# A nanobody against an FCD domain-containing protein

The starting design was a 118-residue nanobody lying across a mostly helical surface of its target, an FCD domain-containing protein from Hyphomicrobiales. Every structure and binding effect described here was predicted by computer, not measured.

Target sequence: MQLRHLREAERHVAEGERHIADQEERIAVMDRAGHETQLALELLATYQTALASHIAHRDLIIYEISRRS

Starting nanobody: EVQLQESGGGLVQAGGSLRLSCAASGSISNFLFIGWYRQAPGKQREVVAVILGDGKLKYVDSVKGRFTISRDNAKNTVYLQMNSLKPEDTAVYYCNVEFMEFPFSGEWGKGTLVTVSS

A model of the two together, with the target as the first chain:
């Protein structure tokens, strides 16, 4: 139950990290091609904020598990 | 879970206008942003315009003043009004939603082709 929630939260964090890495690579390709990157960079910042929320959720689950052990 | 379907593309002369529609299968809420993207032949899909979660509208410089993104929540539909079209705007246009929660991105649809002739 709590361990299943922790595994799910960890999966969401890892997926968020991959999503950010994919966006960073897209921006790098756009920059090398001379394309405008300003909006893509703003969206990257939005993804980073969302990831921080998922990390906080995982950390809360870890805290709850440790409190009960 | 929310499915998106693009429509409204077609062939138009340079200087013309088109309005693209993105019909959602349900209510769109709790999103980071809703966006229109385009992919020209041989190029990567790139963002064109977004509605942020706080309601702010953002555009790439190449379309500012010509394109307007908007949303009709009652119809679960997002629009891209495209004015003063140029041959450089020729692409397949897609919409998508970036969510706060998993899954972070919706699934891409088939898009709608916009062809601007000179």
């Amino acid at each position: 139950m709590q361990l299943r929630h922790l595994r799910e939260a960890e999966r969401h964090v890892a997926e968020g990290e991959r999503h950010i890495a994919d966006q960073e690579e897209r921006i790098a390709v756009m920059d090398r091609a001379g394309h405008e990157t300003q909006l893509a960079l703003e969206l990257l910042a939005t993804y980073q904020t969302a990831l921080a929320s998922h990390i906080a959720h995982r950390d809360l689950i870890i805290y709850e598990i440790s409190r009960r052990s | 879970e929310v499915q998106l379907q693009e429509s409204g593309g077609g062939l138009v002369q340079a200087g013309g206008s088109l309005r693209l529609s993105c019909a959602a299968s349900g209510s769109i809420s709790n999103f980071l942003f809703i966006g229109w993207y385009r992919q020209a032949p041989g190029k990567q899909r790139e963002v064109v315009a977004v509605i942020l979660g706080d309601g702010k509208l953002k555009y790439v410089d190449s379309v500012k003043g010509r394109f307007t993104i908007s949303r009709d929540n009652a119809k679960n539909t997002v629009y891209l009004q495209m004015n003063s079209l140029k041959p450089e705007d020729t692409a397949v246009y897609y919409c998508n939603v970036e969510f706060m929660e998993f899954p972070f991105s919706g699934e891409w649809g088939k898009g709608t082709l916009v062809t601007v002739s000179s």

Numbering is sequential along each chain and follows no antibody scheme.

At one end of the site, the binder's framework met target Val29, Glu36, Leu39 and Leu43. CDR2 lay against the same leucines and formed a salt bridge with target Glu42, while CDR1 covered target Leu43, Thr46, Tyr47 and Ala50. CDR3 reached from target Tyr47 to His12, Glu15, Gly16, His19 and His54.

A script chose the mutations, all in the binder. Each mutant was built from, and compared with, the best design so far, called the parent.

## p.Leu32Ser/p.Tyr59Thr/p.Glu101Asp/p.Phe102Glu

Binder Leu32 had rested on target Thr46, Tyr47 and Ala50, and Phe102 on target His12 and Glu15; Tyr59 and Glu101 made only glancing contacts. The modelled interaction got weaker. Ser32 merely grazed Thr46, Glu102 found no steady partner, and CDR3 lost its hydrogen bonds to the target. Stripping away nonpolar surface probably contributed.

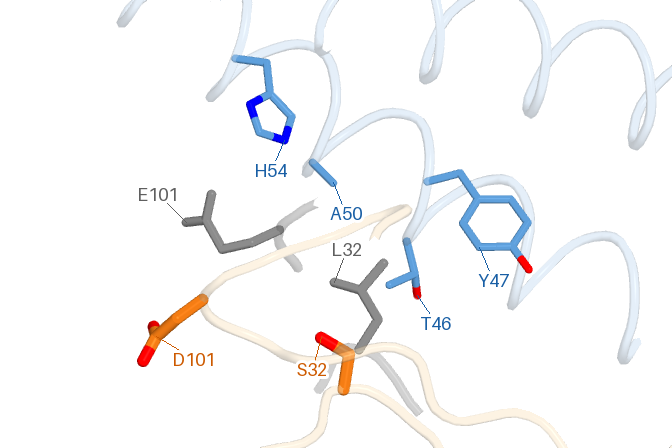
p.Leu32Ser/p.Glu101Asp near target Thr46, Tyr47, Ala50 and His54, with old side chains gray, new ones orange and target residues blue. Throughout, dashed lines are the polar contacts of just the one model drawn; the text counts only contacts that most of the models share.

## p.Tyr59Ser/p.Glu98Lys/p.Glu101Asp/p.Phe102Asp

Binder Glu98 had hydrogen-bonded to target His19 and Tyr47; it changed along with Phe102 and the peripheral Tyr59 and Glu101. The modelled interaction became far weaker, with no reliable placement of the binder. Lysine cannot accept hydrogen bonds as a carboxylate does, though losing the Phe102 ring may also have mattered.

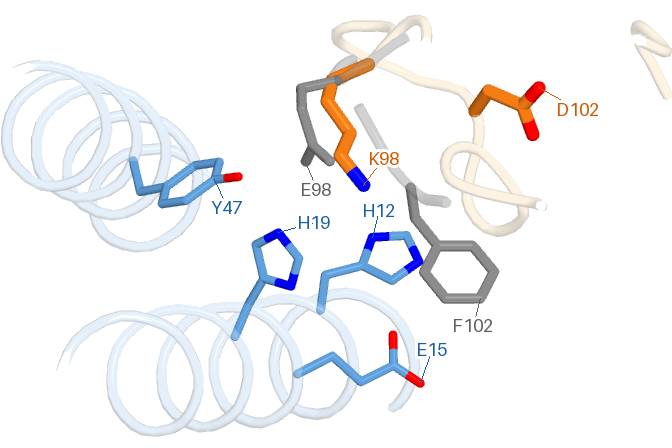
p.Glu98Lys/p.Phe102Asp overlaid on the parent's pose, near target His12, Glu15, His19 and Tyr47.

## p.Leu32Pro/p.Phe104Trp/p.Ser105Leu

Binder Phe104 had nestled among target Glu15, Gly16, His19 and His54, with Ser105 brushing His19 and Leu32 over target Tyr47. This mutant had a much weaker modelled interaction and could not be placed with confidence. Tryptophan may have been too large, or proline may have distorted CDR1.

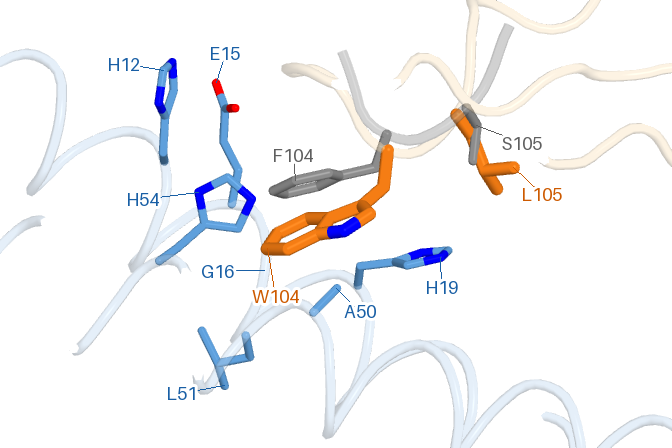
p.Phe104Trp/p.Ser105Leu beside target Glu15, Gly16, His19 and His54.

## p.Ile34Leu/p.Leu52Thr/p.Asp54Gly/p.Lys58Leu

Binder Lys58 had leaned on target Leu39 and paired with target Glu42. Leu52 skimmed target Leu43, while Ile34 and Asp54 had no steady contacts. The modelled interaction weakened. Leu58 still reached Leu39 but could not form the salt bridge, a plausible cost, and binder Val50 lost its packing against Leu43.

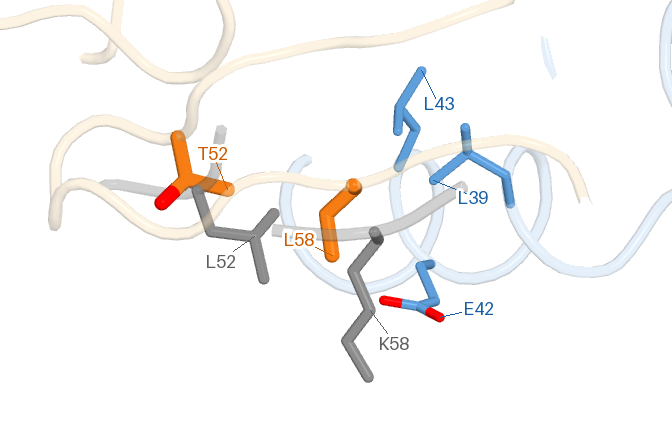
p.Leu52Thr/p.Lys58Leu beside target Leu39, Glu42 and Leu43.

## p.Leu32Lys/p.Glu101His/p.Phe104Ser/p.Ser105Ile

Binder Leu32 and Phe104 had covered the patches around target Tyr47 and Gly16, respectively; Glu101 and Ser105 lay at the rim. The result was a far weaker modelled interaction with no dependable pose. Exchanging both hydrophobic side chains for polar ones probably removed useful packing.

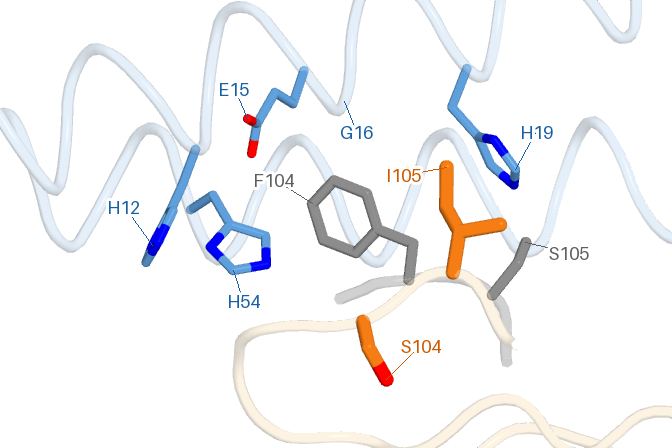
p.Phe104Ser/p.Ser105Ile overlaid on the parent's pose, near target Glu15, Gly16, His19 and His54.

## p.Leu32Arg/p.Lys58Gly/p.Phe104Thr

The same packing residues, Leu32 and Phe104, now changed together with Lys58, the partner of target Glu42. The modelled interaction weakened sharply, leaving the binder's position uncertain. Every CDR had an interface residue replaced, so no single mutation could be blamed.

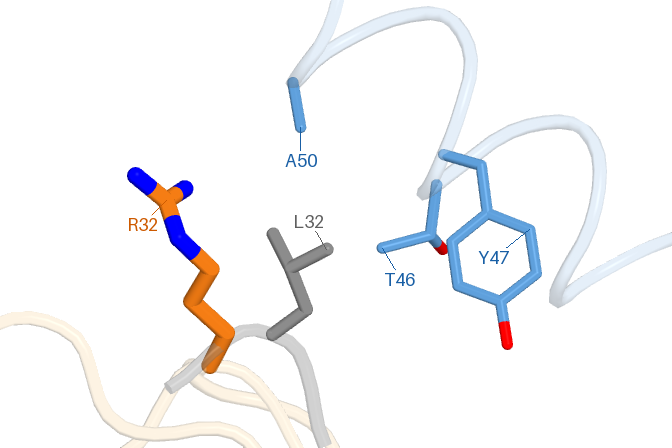
p.Leu32Arg overlaid on the parent's pose, near target Thr46, Tyr47 and Ala50.

## p.Val50Asp

Binder Val50, in CDR2, had sat against target Leu43. This mutation alone made the modelled interaction far weaker, and no credible pose emerged. A carboxylate pressed against leucine gives up water without gaining a polar partner, which likely explains the loss.

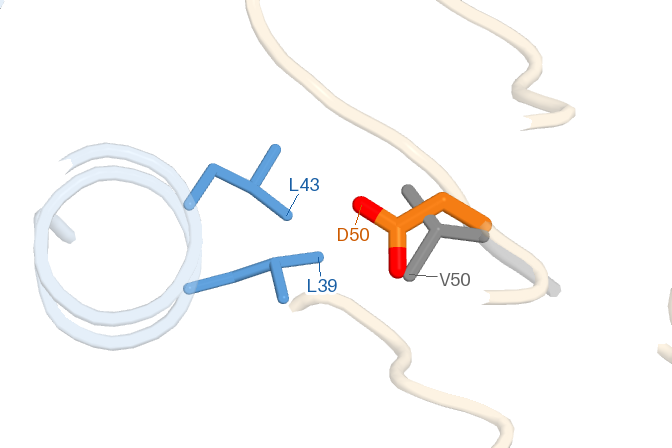
p.Val50Asp overlaid on the parent's pose, near target Leu39 and Leu43.

## p.Leu32His/p.Val50Lys/p.Met100His

Binder Met100 had made a backbone hydrogen bond to target His54, while Leu32 and Val50 lay along the target helix from Leu43 to Ala50. A much weaker modelled interaction followed, without a trustworthy pose. Binder position 50 may tolerate positive charge no better than negative, although the histidines could have contributed.

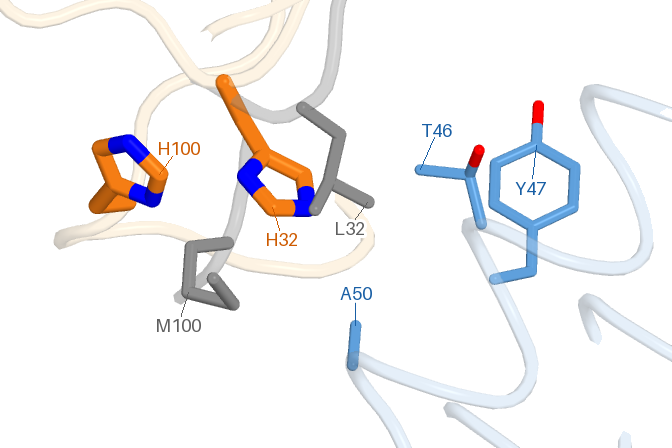
p.Leu32His/p.Met100His overlaid on the parent's pose, near target Thr46, Tyr47 and Ala50.

## p.Leu52Val/p.Lys58Arg/p.Phe102Asn

Binder Leu52 had grazed target Leu43, Lys58 had bridged to target Glu42, and Phe102 had covered target His12 and Glu15. The modelled interaction came out weaker. Arg58 preserved the salt bridge, but Val52 lost contact and Asn102 only brushed its partners. Binder Leu32 and Glu98 also lost contacts with target Tyr47. The smaller side chains seemed the likelier cause.

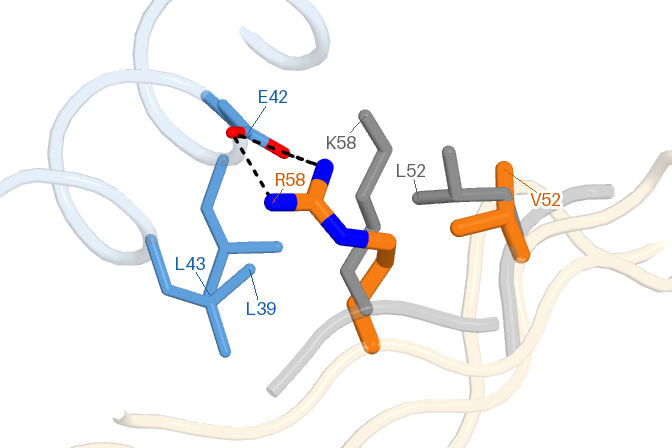
p.Leu52Val/p.Lys58Arg beside target Leu39, Glu42 and Leu43.

## p.Phe33Leu/p.Leu52Thr/p.Lys58Leu/p.Gly106Ser

Binder Phe33 had pressed on target Leu43 and Tyr47. It changed with the marginal Leu52, the salt-bridging Lys58 and Gly106, which had no steady contact. Together, the mutations weakened the modelled interaction. Leu33 kept both partners and added target Thr46, but the salt bridge vanished, as did framework contacts with target Val29, Glu36 and Leu39. Those losses may have decided the result.

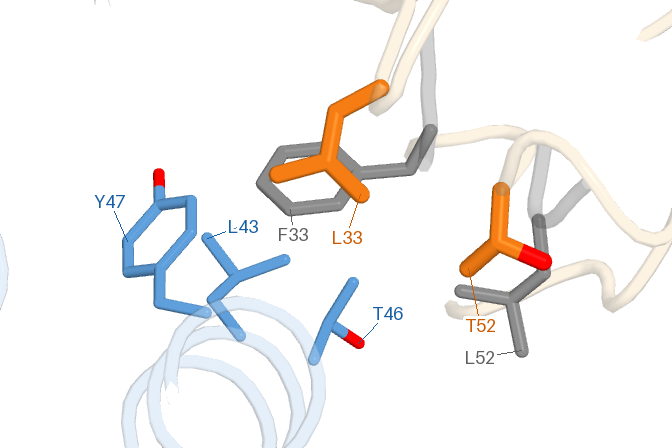
p.Phe33Leu/p.Leu52Thr beside target Leu43, Thr46 and Tyr47.

## p.Phe33Leu

Here only the CDR1 ring against target Leu43 and Tyr47 was replaced. The modelled interaction got stronger, and this mutant became the parent. Leu33 touched the same residues, so the contacts did not explain the gain; a smaller side chain may simply have fitted more easily. The preceding mutant's loss therefore probably came from its other mutations.

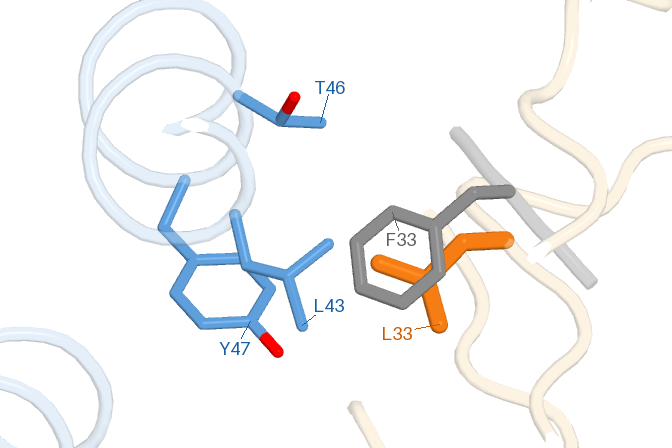
p.Phe33Leu beside target Leu43, Thr46 and Tyr47.

## p.Lys58Asn

In the new parent, Lys58 still lay on target Leu39 and paired with target Glu42. With asparagine, the modelled interaction was weaker. Asn58 hydrogen-bonded to Glu42 but no longer packed against Leu39, and binder Leu33 lost its packing on target Leu43. Position 58 apparently benefited from length, positive charge or both.

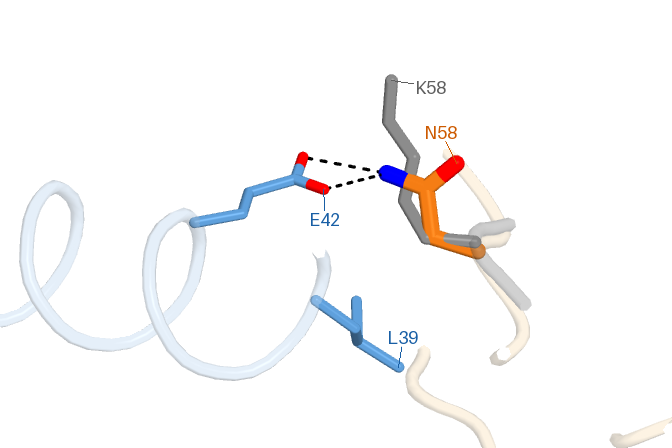
p.Lys58Asn beside target Leu39 and Glu42.

## p.Leu33Arg

Binder Leu33 had rested against target Leu43 and Tyr47. Arginine left the modelled interaction far weaker and the pose unresolved. A long, charged side chain was probably hard to accommodate on this largely nonpolar patch.

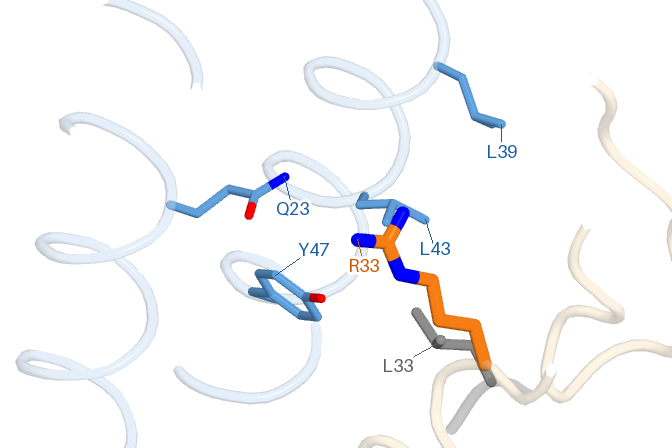
p.Leu33Arg overlaid on the parent's pose, near target Gln23, Leu39, Leu43 and Tyr47.

## p.Leu52Phe/p.Lys58Arg/p.Met100Gln/p.Gly106Ser

Binder Leu52 had only skimmed target Leu43 and Thr46, and Lys58 held the salt bridge. Met100 contacted target Ala50 and His54, while Gly106 lacked a steady partner. The modelled interaction strengthened, and all four mutations were carried forward.

Phe52 packed against target Leu39 and Leu43, and Arg58 kept the bridge while also lying against target Glu42. Gln100 retained methionine's contacts, and Ser106 stayed clear. Fuller CDR2 packing plausibly outweighed CDR1's lost contacts with target Tyr47 and Ala50, but none of these mutations was tested alone.

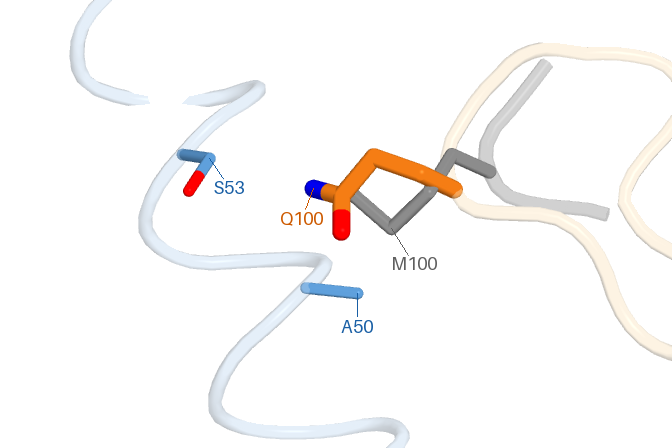
p.Met100Gln beside target Ala50 and Ser53.

## p.Leu33Ser/p.Val50Trp/p.Phe102Arg/p.Phe104Asn

Binder Leu33 and Val50 had shared target Leu43, while Phe102 and Phe104 both met target His12 and Glu15. The modelled interaction was greatly weakened, with no convincing placement. Tryptophan may have crowded the valine's space just as CDR3 lost its aromatic packing.

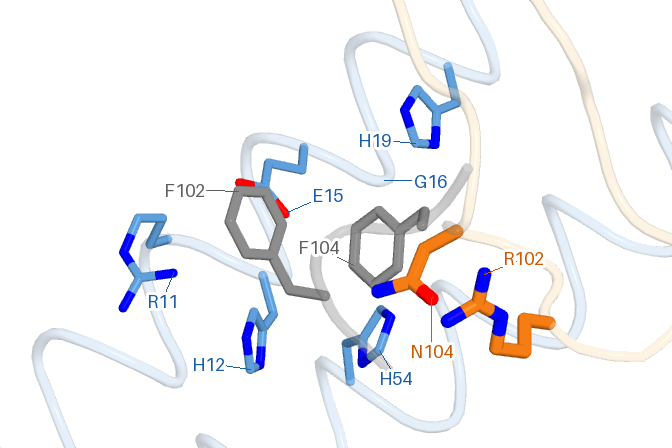
p.Phe102Arg/p.Phe104Asn beside target His12, Glu15, Gly16, His19 and His54.

## p.Phe52Thr/p.Gln100Asp/p.Phe102Gly

Binder Phe52 had covered target Leu39 and Leu43, Gln100 target Ala50, and Phe102 target His12 and Glu15. The modelled interaction turned far weaker. Thr52 made no steady contact, Gly102 only grazed target His54, and Asp100 kept the backbone hydrogen bond to His54 but left Ala50. Removing both rings was a likely cause.

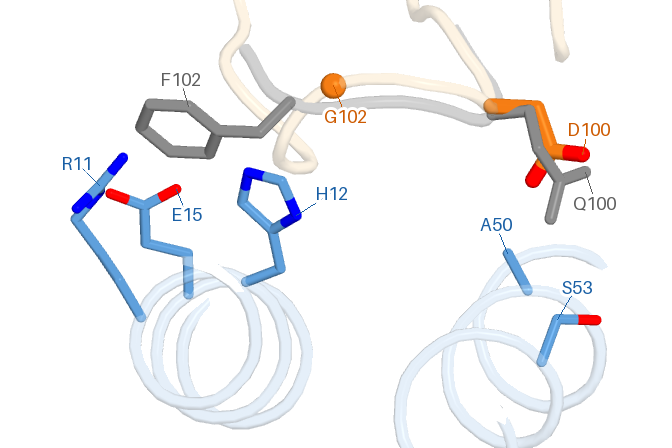
p.Gln100Asp/p.Phe102Gly beside target His12, Glu15, Ala50 and Ser53.

## p.Arg58Pro/p.Glu98Tyr/p.Phe104Ile

Binder Arg58 had paired with target Glu42, Glu98 had bonded to target His19 and Tyr47, and Phe104 had lain over target Gly16. Replacing them gave a much weaker modelled interaction and no reliable pose. Proline cannot form a salt bridge and tyrosine is much bulkier than glutamate, so both polar anchors may have been disrupted.

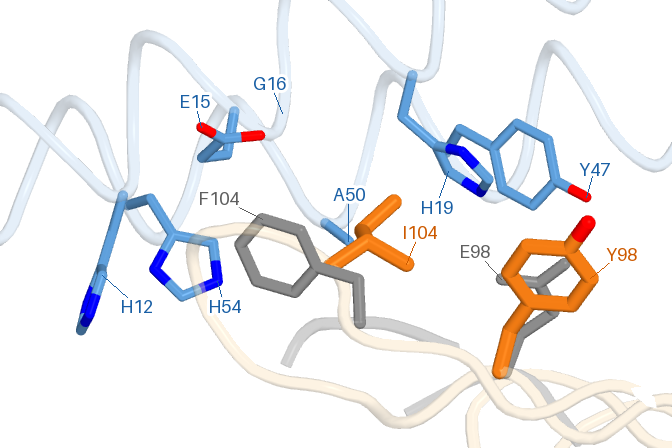
p.Glu98Tyr/p.Phe104Ile overlaid on the parent's pose, near target Gly16, His19, Tyr47 and His54.

## p.Ser29Phe/p.Leu33Asn/p.Pro103Ala

Binder Leu33 had touched target Leu43, whereas Ser29 and Pro103 had no steady contacts. A stronger modelled interaction made this mutant the parent. Asn33 stayed against Leu43 and added a hydrogen bond to target Thr46; Phe29 remained out of contact, and Ala103 brushed target Glu15.

CDR3 also rearranged: Glu101 met target His12, and Phe102 left His12 and Glu15 to lie on target Gly16, His19, Tyr47 and Ala50. The new hydrogen bond could have helped, as could freeing the loop from proline, but their effects were not separated.

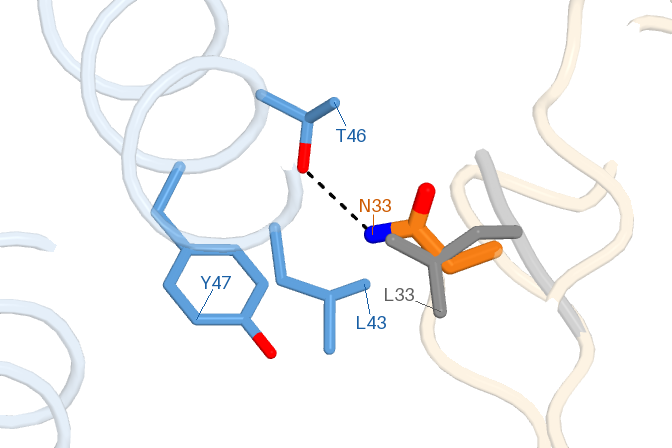
p.Leu33Asn beside target Leu43, Thr46 and Tyr47.

## p.Asn33Thr/p.Glu101Asn/p.Phe102Pro/p.Ala103Lys

Binder Asn33 had bonded to target Thr46, while Glu101, Phe102 and Ala103 lined the target helix from His12 to His19. The modelled interaction got far weaker, and the binder shifted. Thr33 touched Thr46 without the hydrogen bond, Pro102 lay on target Ser53, His54 and His57, and Asn101 and Lys103 had no steady partners. Framework contacts with target Val29, Met30 and His35 disappeared too. Losing the Phe102 ring may have unseated CDR3.

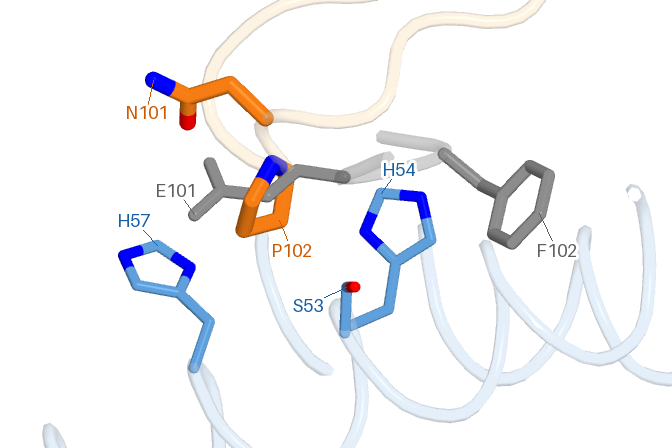
p.Glu101Asn/p.Phe102Pro near target Ser53, His54 and His57, with the parent overlaid on the new pose.

## The final design

The best design carried p.Ser29Phe/p.Phe33Asn/p.Leu52Phe/p.Lys58Arg/p.Met100Gln/p.Pro103Ala/p.Gly106Ser. Its modelled interaction was far stronger than the starting design's, and its interface was predicted with confidence.

Final nanobody: EVQLQESGGGLVQAGGSLRLSCAASGSIFNFLNIGWYRQAPGKQREVVAVIFGDGKLRYVDSVKGRFTISRDNAKNTVYLQMNSLKPEDTAVYYCNVEFQEFAFSSEWGKGTLVTVSS

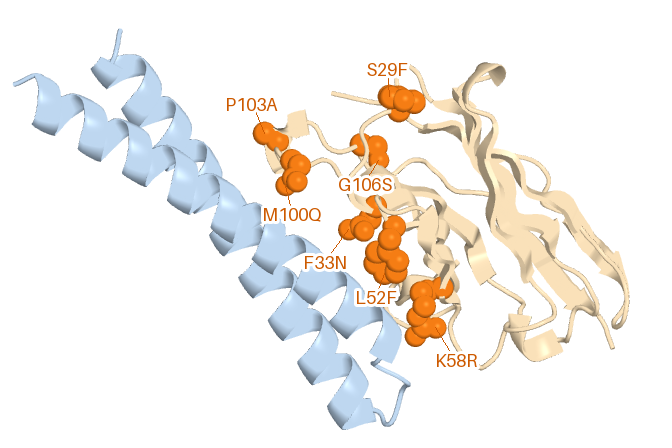
The final complex, with the target pale blue, the binder pale orange and side chains that differ from the start as orange spheres.

## What this target wants from a binder

The predictions favored nonpolar cover for target Leu39 and Leu43, supplied by binder Val47, Val50, Phe52 and Val60. Beside that patch, they favored lysine or arginine at binder position 58, long enough to lie on Leu39 while pairing with target Glu42. At binder position 33, leucine outperformed phenylalanine, and asparagine, bonded to target Thr46, belonged to the best combination.

In CDR3, the favored designs kept Glu98 bonded to target His19 and Tyr47, a backbone hydrogen bond from position 100 to target His54, and a phenylalanine over target Gly16, first Phe104 and finally Phe102.

The clearest things to avoid, each predicted from a single mutation, were aspartate at binder position 50, arginine at 33 and the short, neutral asparagine at 58. Every mutant that replaced binder Leu32, Glu98, Phe102 or Phe104 also had a weaker modelled interaction, though always alongside other mutations.